Mutating a minibinder against Arabidopsis PAP11

The starting design is a 95-residue helical minibinder that rests its second and third helices against probable plastid-lipid-associated protein 11 (PAP11), a chloroplast protein of Arabidopsis thaliana. All structures and outcomes here are computed predictions, not measurements.

Target: CSIFANPAQRAKRKLLELISEEDRGLRTQKDPKKRDEIVNAIESMTVIGRSSITTDDSLSATWRLLWTTEKEQLFIIEKAGLFGTTAGDVLQVIDVNKRILNNVITFPPDGVFFVRSDIDIASPQRVNFRFNSAVLRGKNWELPLPPFGKGWFENVYMDGEIRVAKDIRGDYLIVDRAPYNWTESFV

Starting design: SPETYLEQAKELLREAKELARQAVEEDRAGNYQEALLLYFQAIWKLWRALFELELALEQETDPSRREQLERLIKELEDKIREYLERARQLEEKLS

Structure prediction before any mutation:
């Protein structure tokens, strides 16, 4: 415990504590009061991050899901057991210089679902994206799926550890930097 | 709306049934790679239908309609398990 933690560090610690027992958001779906607490904490992070540039090269990383409100992603995580597996890490893999984003859901030991997107930087904090392809992959097979969609997200706070985002649909995303790099050839 | 979600689920279910029919035909013909991919395409459609039904259930307040939606959800889950079991067997044959 740091007795000299500044207000930003305290707000960050509170946010991370609030989401730590939420099962990446599955529990939050059933608890509107908890959702409001987390959203209020996200607004505090938004204020702290205001005026920062969150779309520079430091955005390039493998980001790992800590918490979200996005219903389809949560449904995939929740229902992985129907397929005899569990959802592993859920990732956003971003390379700003190459202008790519891969949204990835892993299903150990061999399964992966990922969506390839093109991105462009719309403002200091906003990224536009367009899905261009999607793939479901098993041990010895691969199934291309029709992609669709476009949108934007804004990174309202980013530091060396975490990123907090909101998107065009009003959903929230909190991720941390994974201690590894994910690539499509890594199956 | 609940009606929109239900309509989307019905279309996805129709598509899944056709894919599953094709998967069975390929399976019976010994075309296991083709069957495997068709089963997973069907499973994917069923899963998307299941998601739409869960959204419909979330908005439905009438107990009788909620029960009917829950039964349909259960039936789709059972169908997913059935097709996945066969798909996993085909994976083993092709490995």
């Amino acid at each position: 415990c740091s007795i000299f933690a500044n207000p930003a560090q305290r707000a960050k610690r509170k946010l991370l504590e609030l989401i730590s027992e939420e099962d990446r958001g599955l529990r939050t779906q059933k608890d509107p009061k908890k959702r409001d607490e987390i959203v209020n904490a996200i607004e505090s992070m938004t204020v702290i991050g205001r005026s920062s540039i969150t779309t520079d090269d430091s955005l390039s990383a493998t980001w790992r899901l800590l918490w979200t409100t996005e219903k389809e992603q949560l449904f995939i995580i929740e229902k992985a057991g129907l397929f005899g597996t569990t959802a592993g890490d859920v990732l956003q893999v971003i390379d700003v210089n190459k202008r790519i984003l891969n949204n990835v859901i892993t299903f150990p030991p061999d399964g992966v679902f990922f969506v390839r997107s093109d991105i462009d930087i719309a403002s200091p904090q906003r990224v536009n994206f367009r899905f261009n392809s999607a793939v479901l992959r098993g041990k010895n097979w691969e199934l291309p799926l029709p992609p669709f969609g476009k949108g934007w997200f804004e990174n309202v706070y980013m530091d060396g550890e975490i990123r907090v985002a909101k998107d065009i649909r009003g959903d929230y995303l909190i991720v941390d930097r994974a201690p590894y790099n994910w690539t499509e050839s890594f199956v | 709306s609940p009606e929109t979600y239900l309509e989307q689920a019905k279309e996805l279910l129709r598509e899944a049934k056709e894919l599953a029919r094709q998967a069975v035909e390929e399976d019976r013909a010994g075309n296991y790679q083709e069957a495997l991919l068709l089963y997973f395409q069907a499973i994917w459609k069923l899963w998307r239908a299941l998601f739409e039904l869960e959204l419909a259930l979330e908005q439905e307040t009438d107990p009788s309609r909620r029960e009917q939606l829950e039964r349909l959800i259960k039936e789709l889950e059972d169908k997913i398990r059935e097709y996945l079991e066969r798909a996993r067997q085909l994976e083993e044959k092709l490995s």

Binder residues W47, L50, F51, I80 and L84 cover a helical patch containing target F75, I76 and F83. Binder E54 and E77 form salt bridges with target K79, as binder E58 does with target K71. On the target's strands, W141 meets binder L36, L37, F40 and E91, while F113 and L145 meet binder W44. Each variant mutates the incumbent, the best binder design so far, and is compared with it.

Problem 1. Binder I80 lies against target F83. What happens to binding with I80→M?

Solution. Predicted binding stays put, and the starting design remains the incumbent. Methionine also reaches target L82, but binder L36 and L37 lose target W141, which may offset the gain.

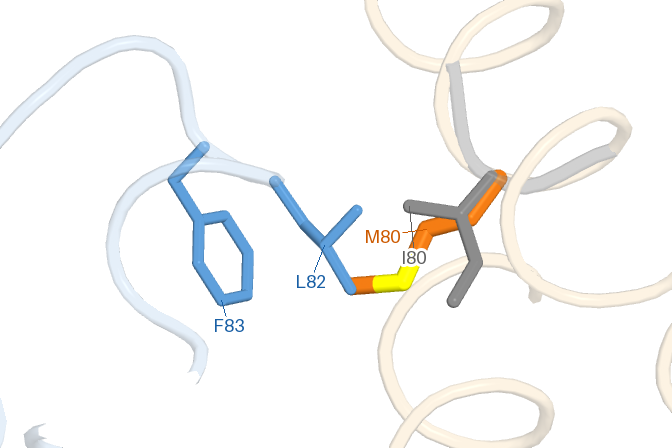
I80→M beside target L82 and F83, with the old side chain gray, the new one orange and target residues blue. Here and below, any dashes link polar atoms that lie close in one sampled model; some don't hold up in repeat predictions, and the text doesn't count them.

Problem 2. Binder W47 sits among target F75, I76, K79 and F83. Would W47→Y change binding?

Solution. No, the prediction is essentially unchanged, and the incumbent stays. Tyrosine keeps these contacts and hydrogen-bonds to the backbone of target F75 and I76, perhaps only repaying the cost of taking its hydroxyl out of water.

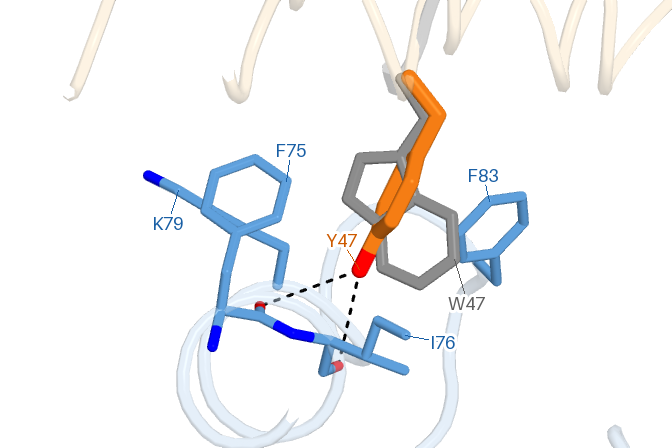
W47→Y with target F75, I76, K79 and F83.

Problem 3. Binder W47 occupies that same site, and L55 grazes target K71. Would one anticipate weaker binding from W47→F/L55→W?

Solution. No, slightly better binding is predicted, and this becomes the incumbent. F47 keeps the tryptophan's partners, suggesting that a smaller ring suffices. W55 leans on target K71, which loses its salt bridge to binder E58, and binder E54 nears the like-charged target E78. Neither mutation can be credited alone.

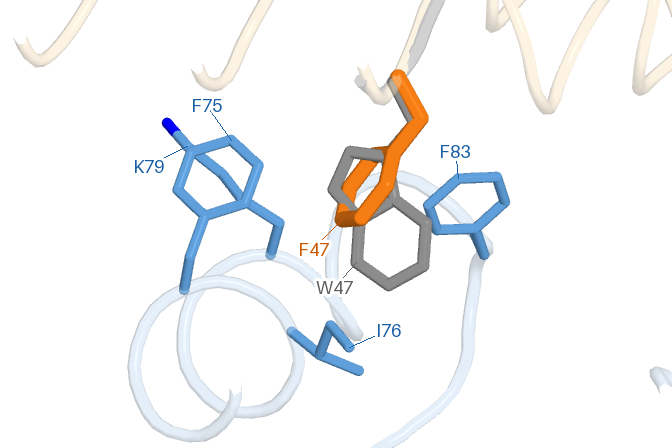
W47→F with target F75, I76, K79 and F83.

Problem 4. Binder L37 skims target W141, E142 and L143, while I80 now contacts target L82 and F83. Would L37→Y/I80→M lose grip?

Solution. No, the modelled grip stays about the same, and the variant is set aside. Y37 meets target L143 as binder Q41 leaves it, and M80 keeps only target L82. Binder W44 gains target L136, and binder E91 shifts toward target N140. These trades appear to cancel.

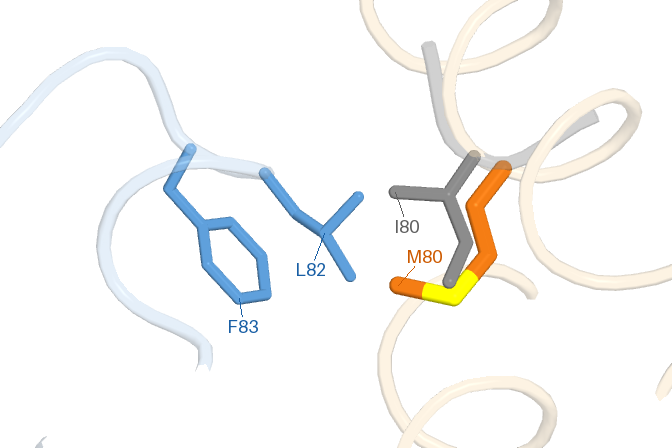
I80→M with target L82 and F83.

Problem 5. Binder F47 contacts target F75, I76, K79 and F83, and binder R81 rests on target L82. Is F47→M/R81→V harmful or helpful?

Solution. Harmful, by prediction, so the incumbent stands. M47 misses target I76, and V81 hardly reaches target L82. Binder E54 and I80 also lose target F75 and L82, respectively. Losing the ring, the long side chain or both probably thins the packing.

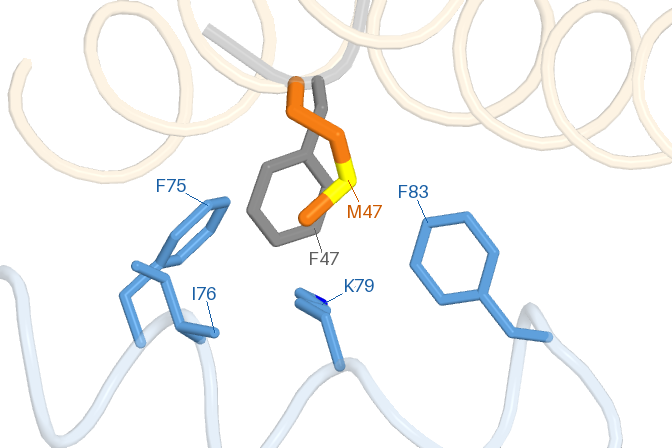
F47→M with target F75, I76, K79 and F83.

Problem 6. Binder W55 leans on target K71, and binder A87 has no lasting target contact. Tighter or looser binding after W55→L/A87→L?

Solution. Tighter, as computed, and both mutations carry forward. L55 only brushes target K71, which regains its salt bridge to binder E58. Binder F40 replaces Q41 against target L143, while L87 makes no stable contact. The restored bridge may contribute, but the two mutations' effects cannot be separated.

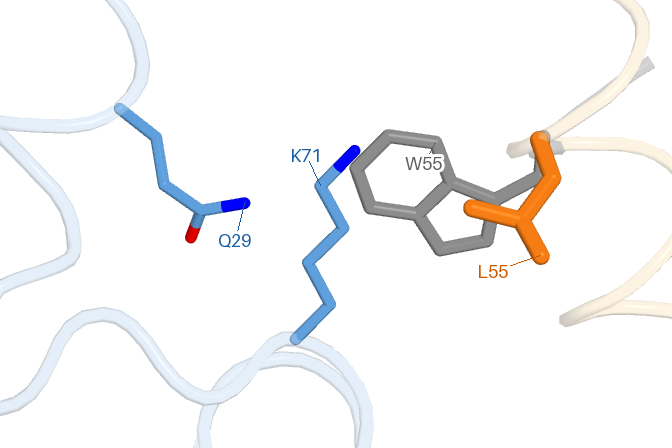
W55→L with target Q29 and K71.

Problem 7. Binder E54 touches target F75 and pairs with target K79, while binder L87 lies off the interface. What happens to binding with E54→L/L87→A?

Solution. Predicted binding increases slightly, giving a new incumbent. L54 keeps target F75 without the salt bridge, and A87 stays clear of the target. Binder Q41 takes back target L143, and binder I80 loses target F83. The bridge seems dispensable, perhaps because binder E77 also pairs with that lysine.

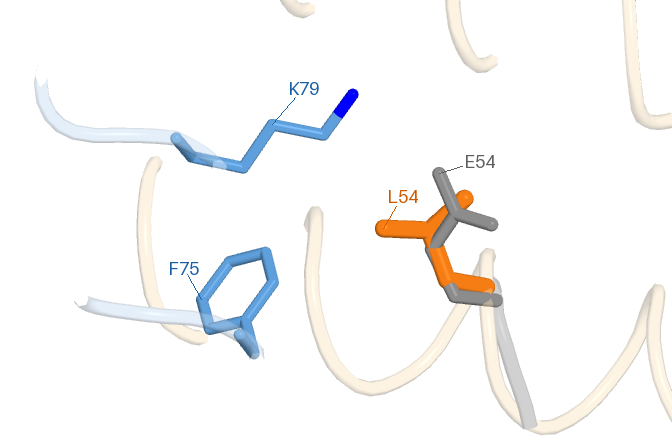
E54→L with target F75 and K79.

Problem 8. Binder L54 rests on target F75, and binder R81 now only grazes target L82. Would L54→E/R81→W bind any differently?

Solution. Yes, more weakly in the prediction, so it is dropped. E54 touches target F75 without forming a salt bridge, and W81 settles on target L82. An unpaired charge beside an aromatic ring could be costly, as could the bulky tryptophan.

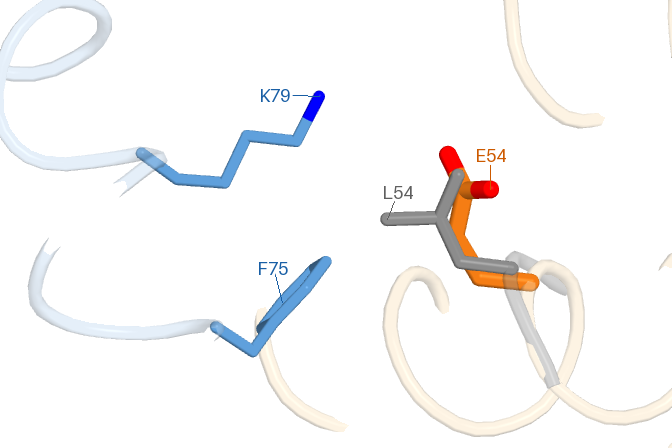
L54→E with target F75 and K79.

Problem 9. Binder F51 contacts target K71, E72 and F75, sharing the last with binder L54. Would one anticipate weaker binding from F51→W/L54→E?

Solution. Yes, slightly weaker binding is expected, and the incumbent holds. Both positions keep their partners, and the binder's third helix gains contact with target L82 and F83. The larger ring finds nothing new and E54 again lacks a bridge, but the contacts do not clearly explain the decline.

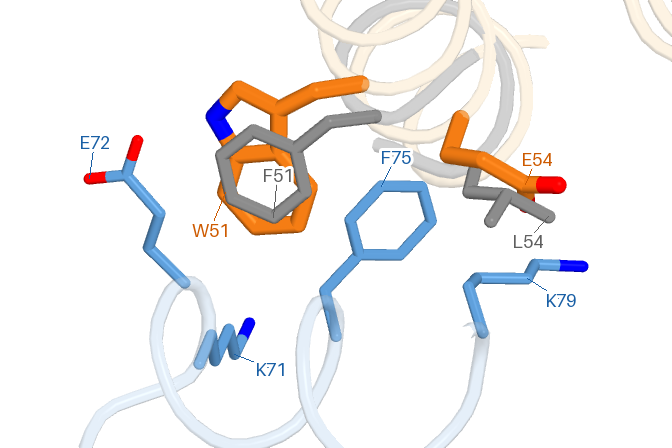
F51→W/L54→E with target K71, E72, F75 and K79.

Problem 10. Binder Q33 skims target N140 and W141, and binder L54 touches target F75. Would Q33→L/L54→E lose grip?

Solution. Yes, its predicted grip loosens slightly, and it is not kept. L33 has no persistent contact, while E54 keeps target F75 and does pair with target K79. A missing salt bridge therefore cannot explain every setback involving this glutamate.

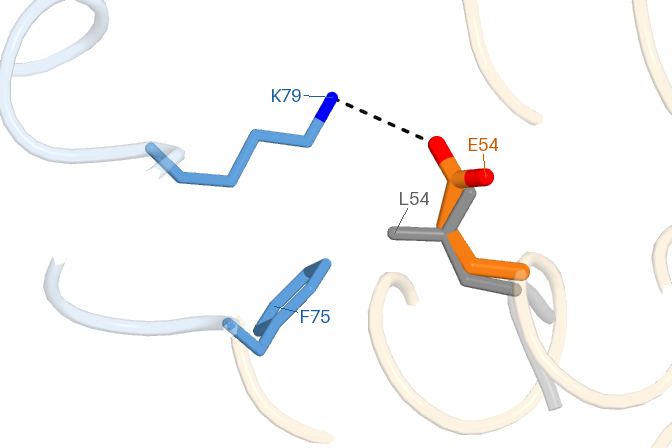
L54→E with target F75 and K79.

Problem 11. Binder L54 touches target F75, and binder E91 both lies against and hydrogen-bonds to target W141. Is L54→E/E91→Y harmful or helpful?

Solution. Neither, by prediction, so the incumbent remains. E54 keeps target F75 and bridges to target K79, while Y91 gives up target W141 for a hydrogen bond to target N140. The effects may be small or may offset each other.

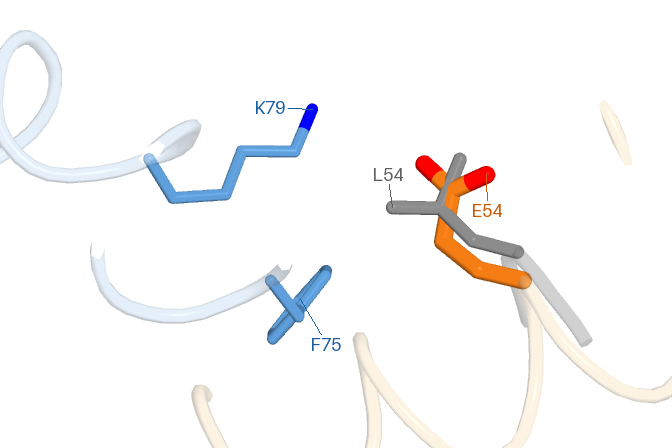
L54→E with target F75 and K79.

Problem 12. Binder L54 still rests on target F75. Tighter or looser binding after L54→Q?

Solution. Tighter, as modelled, and this single mutation carries forward. Q54 keeps target F75, binder I80 gains target L82 and F83, and binder R81 gains target L82. A polar, uncharged side chain may suit this spot between a ring and a lysine, letting the third helix settle. Similar contacts appeared in less successful variants, however, so they are not the whole explanation.

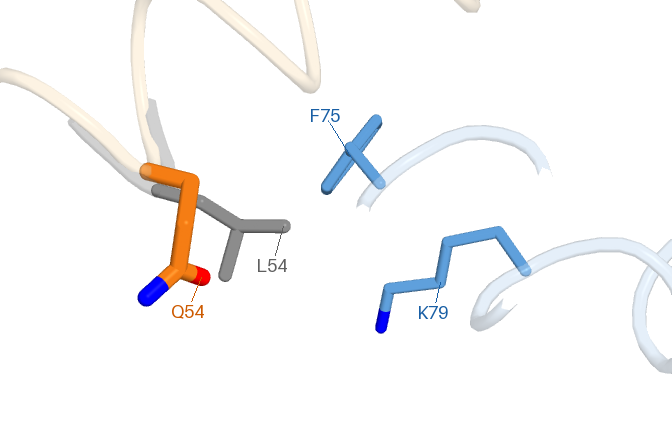
L54→Q with target F75 and K79.

Problem 13. Binder V24 lies off the interface, Q54 touches target F75, and binder R88 hydrogen-bonds to the backbone of target F83. What happens with V24→K/Q54→E/R88→Y?

Solution. Predicted binding stays put, as does the incumbent. K24 remains uninvolved, E54 adds the bridge to target K79, and Y88 keeps the backbone bond. New hydrogen bonds to target K139 and N140 may be balanced by binder I80 leaving target F83.

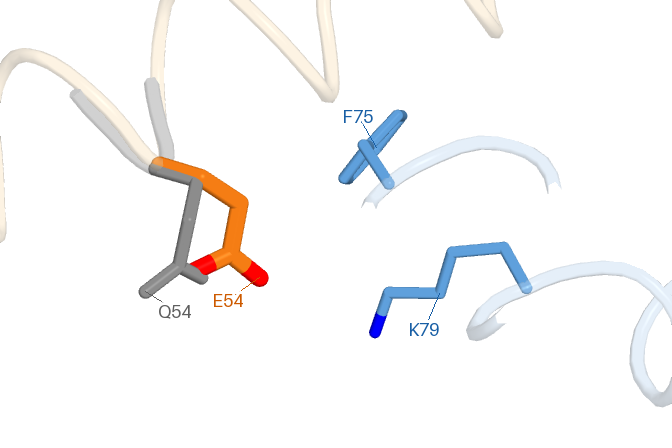
Q54→E with target F75 and K79.

Problem 14. Binder K45 has no regular target partner, and Q54 touches target F75. Would K45→Q/Q54→E bind any differently?

Solution. No, essentially no differently in the prediction, and it is set aside. Q45 finds no partner either. E54 pairs with target K79, but binder R88 loses its backbone bond to target F83, possibly an even exchange.

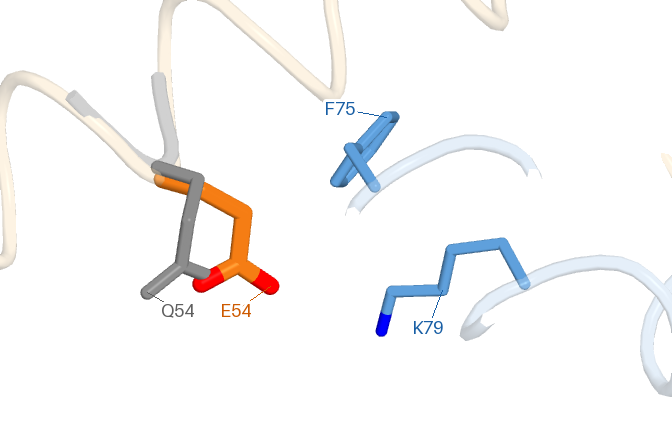
Q54→E with target F75 and K79.

Problem 15. Binder L36 lies against target W141, and binder Q54 against target F75. Would one anticipate weaker binding from L36→M/Q54→E?

Solution. No, comparable binding is expected, and the incumbent is retained. M36 keeps target W141, as a similarly hydrophobic residue might. The bridge from binder E54 to target K79 again appears as binder R88 loses its backbone bond.

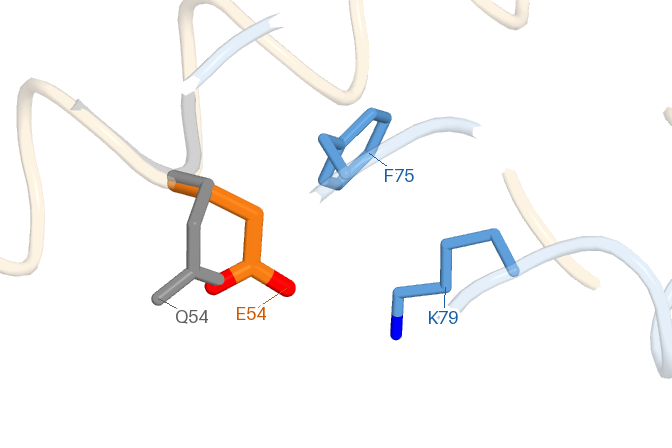
Q54→E with target F75 and K79.

Problem 16. Binder R48 makes no lasting target contact, and L84 touches target F83. Would R48→W/L84→M lose grip?

Solution. No, its predicted grip tightens, and it becomes the incumbent. W48 reaches target E72 and I76, and M84 keeps target F83. Binder E91 gains a backbone bond to target K139, while binder Q54 and I80 leave target F75 and F83, respectively. The surface newly covered by tryptophan is a plausible cause, though neither mutation is tested alone.

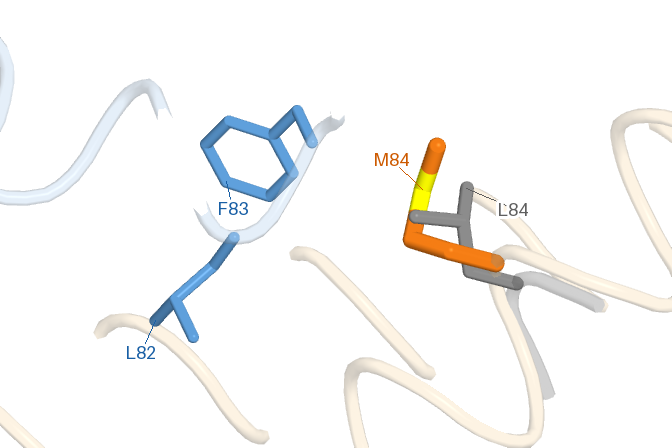
L84→M with target L82 and F83.

This last incumbent is the best design overall. It carries W47→F/R48→W/E54→Q/L84→M, has a confidently modelled interface and is predicted to bind far better than the start.

Final design: SPETYLEQAKELLREAKELARQAVEEDRAGNYQEALLLYFQAIWKLFWALFELQLALEQETDPSRREQLERLIKELEDKIREYMERARQLEEKLS

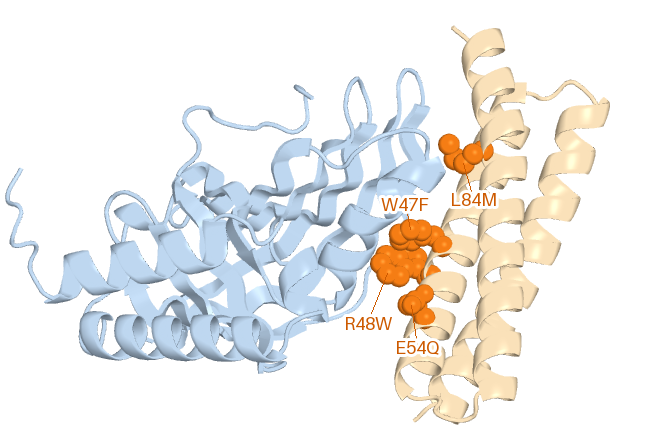
The final complex, with the target pale blue, the binder pale orange and side chains that differ from the start as orange spheres.

The predictions favor hydrophobic cover over two target patches. On the helical patch, they favor aromatic binder residues at 47, 48 and 51, supported by I43, L50, I80 and M84. On the strands, binder L36, L37 and F40 surround target W141, and binder W44 covers target F113, L136 and L145, although F40 and W44 are never varied. Around these patches, binder E58 and E77 pair with target lysines, and binder R88 and E91 supply hydrogen bonds.

At binder position 54, the predictions prefer glutamine to leucine. Its advantage over glutamate is uncertain, since glutamate alongside other mutations matches it. They suggest avoiding methionine at 47 together with valine at 81, and caution with tryptophan at 51, 55 or 81, although each of these warnings rests on combined mutations. An extra hydrogen bond or salt bridge does not reliably improve predicted binding.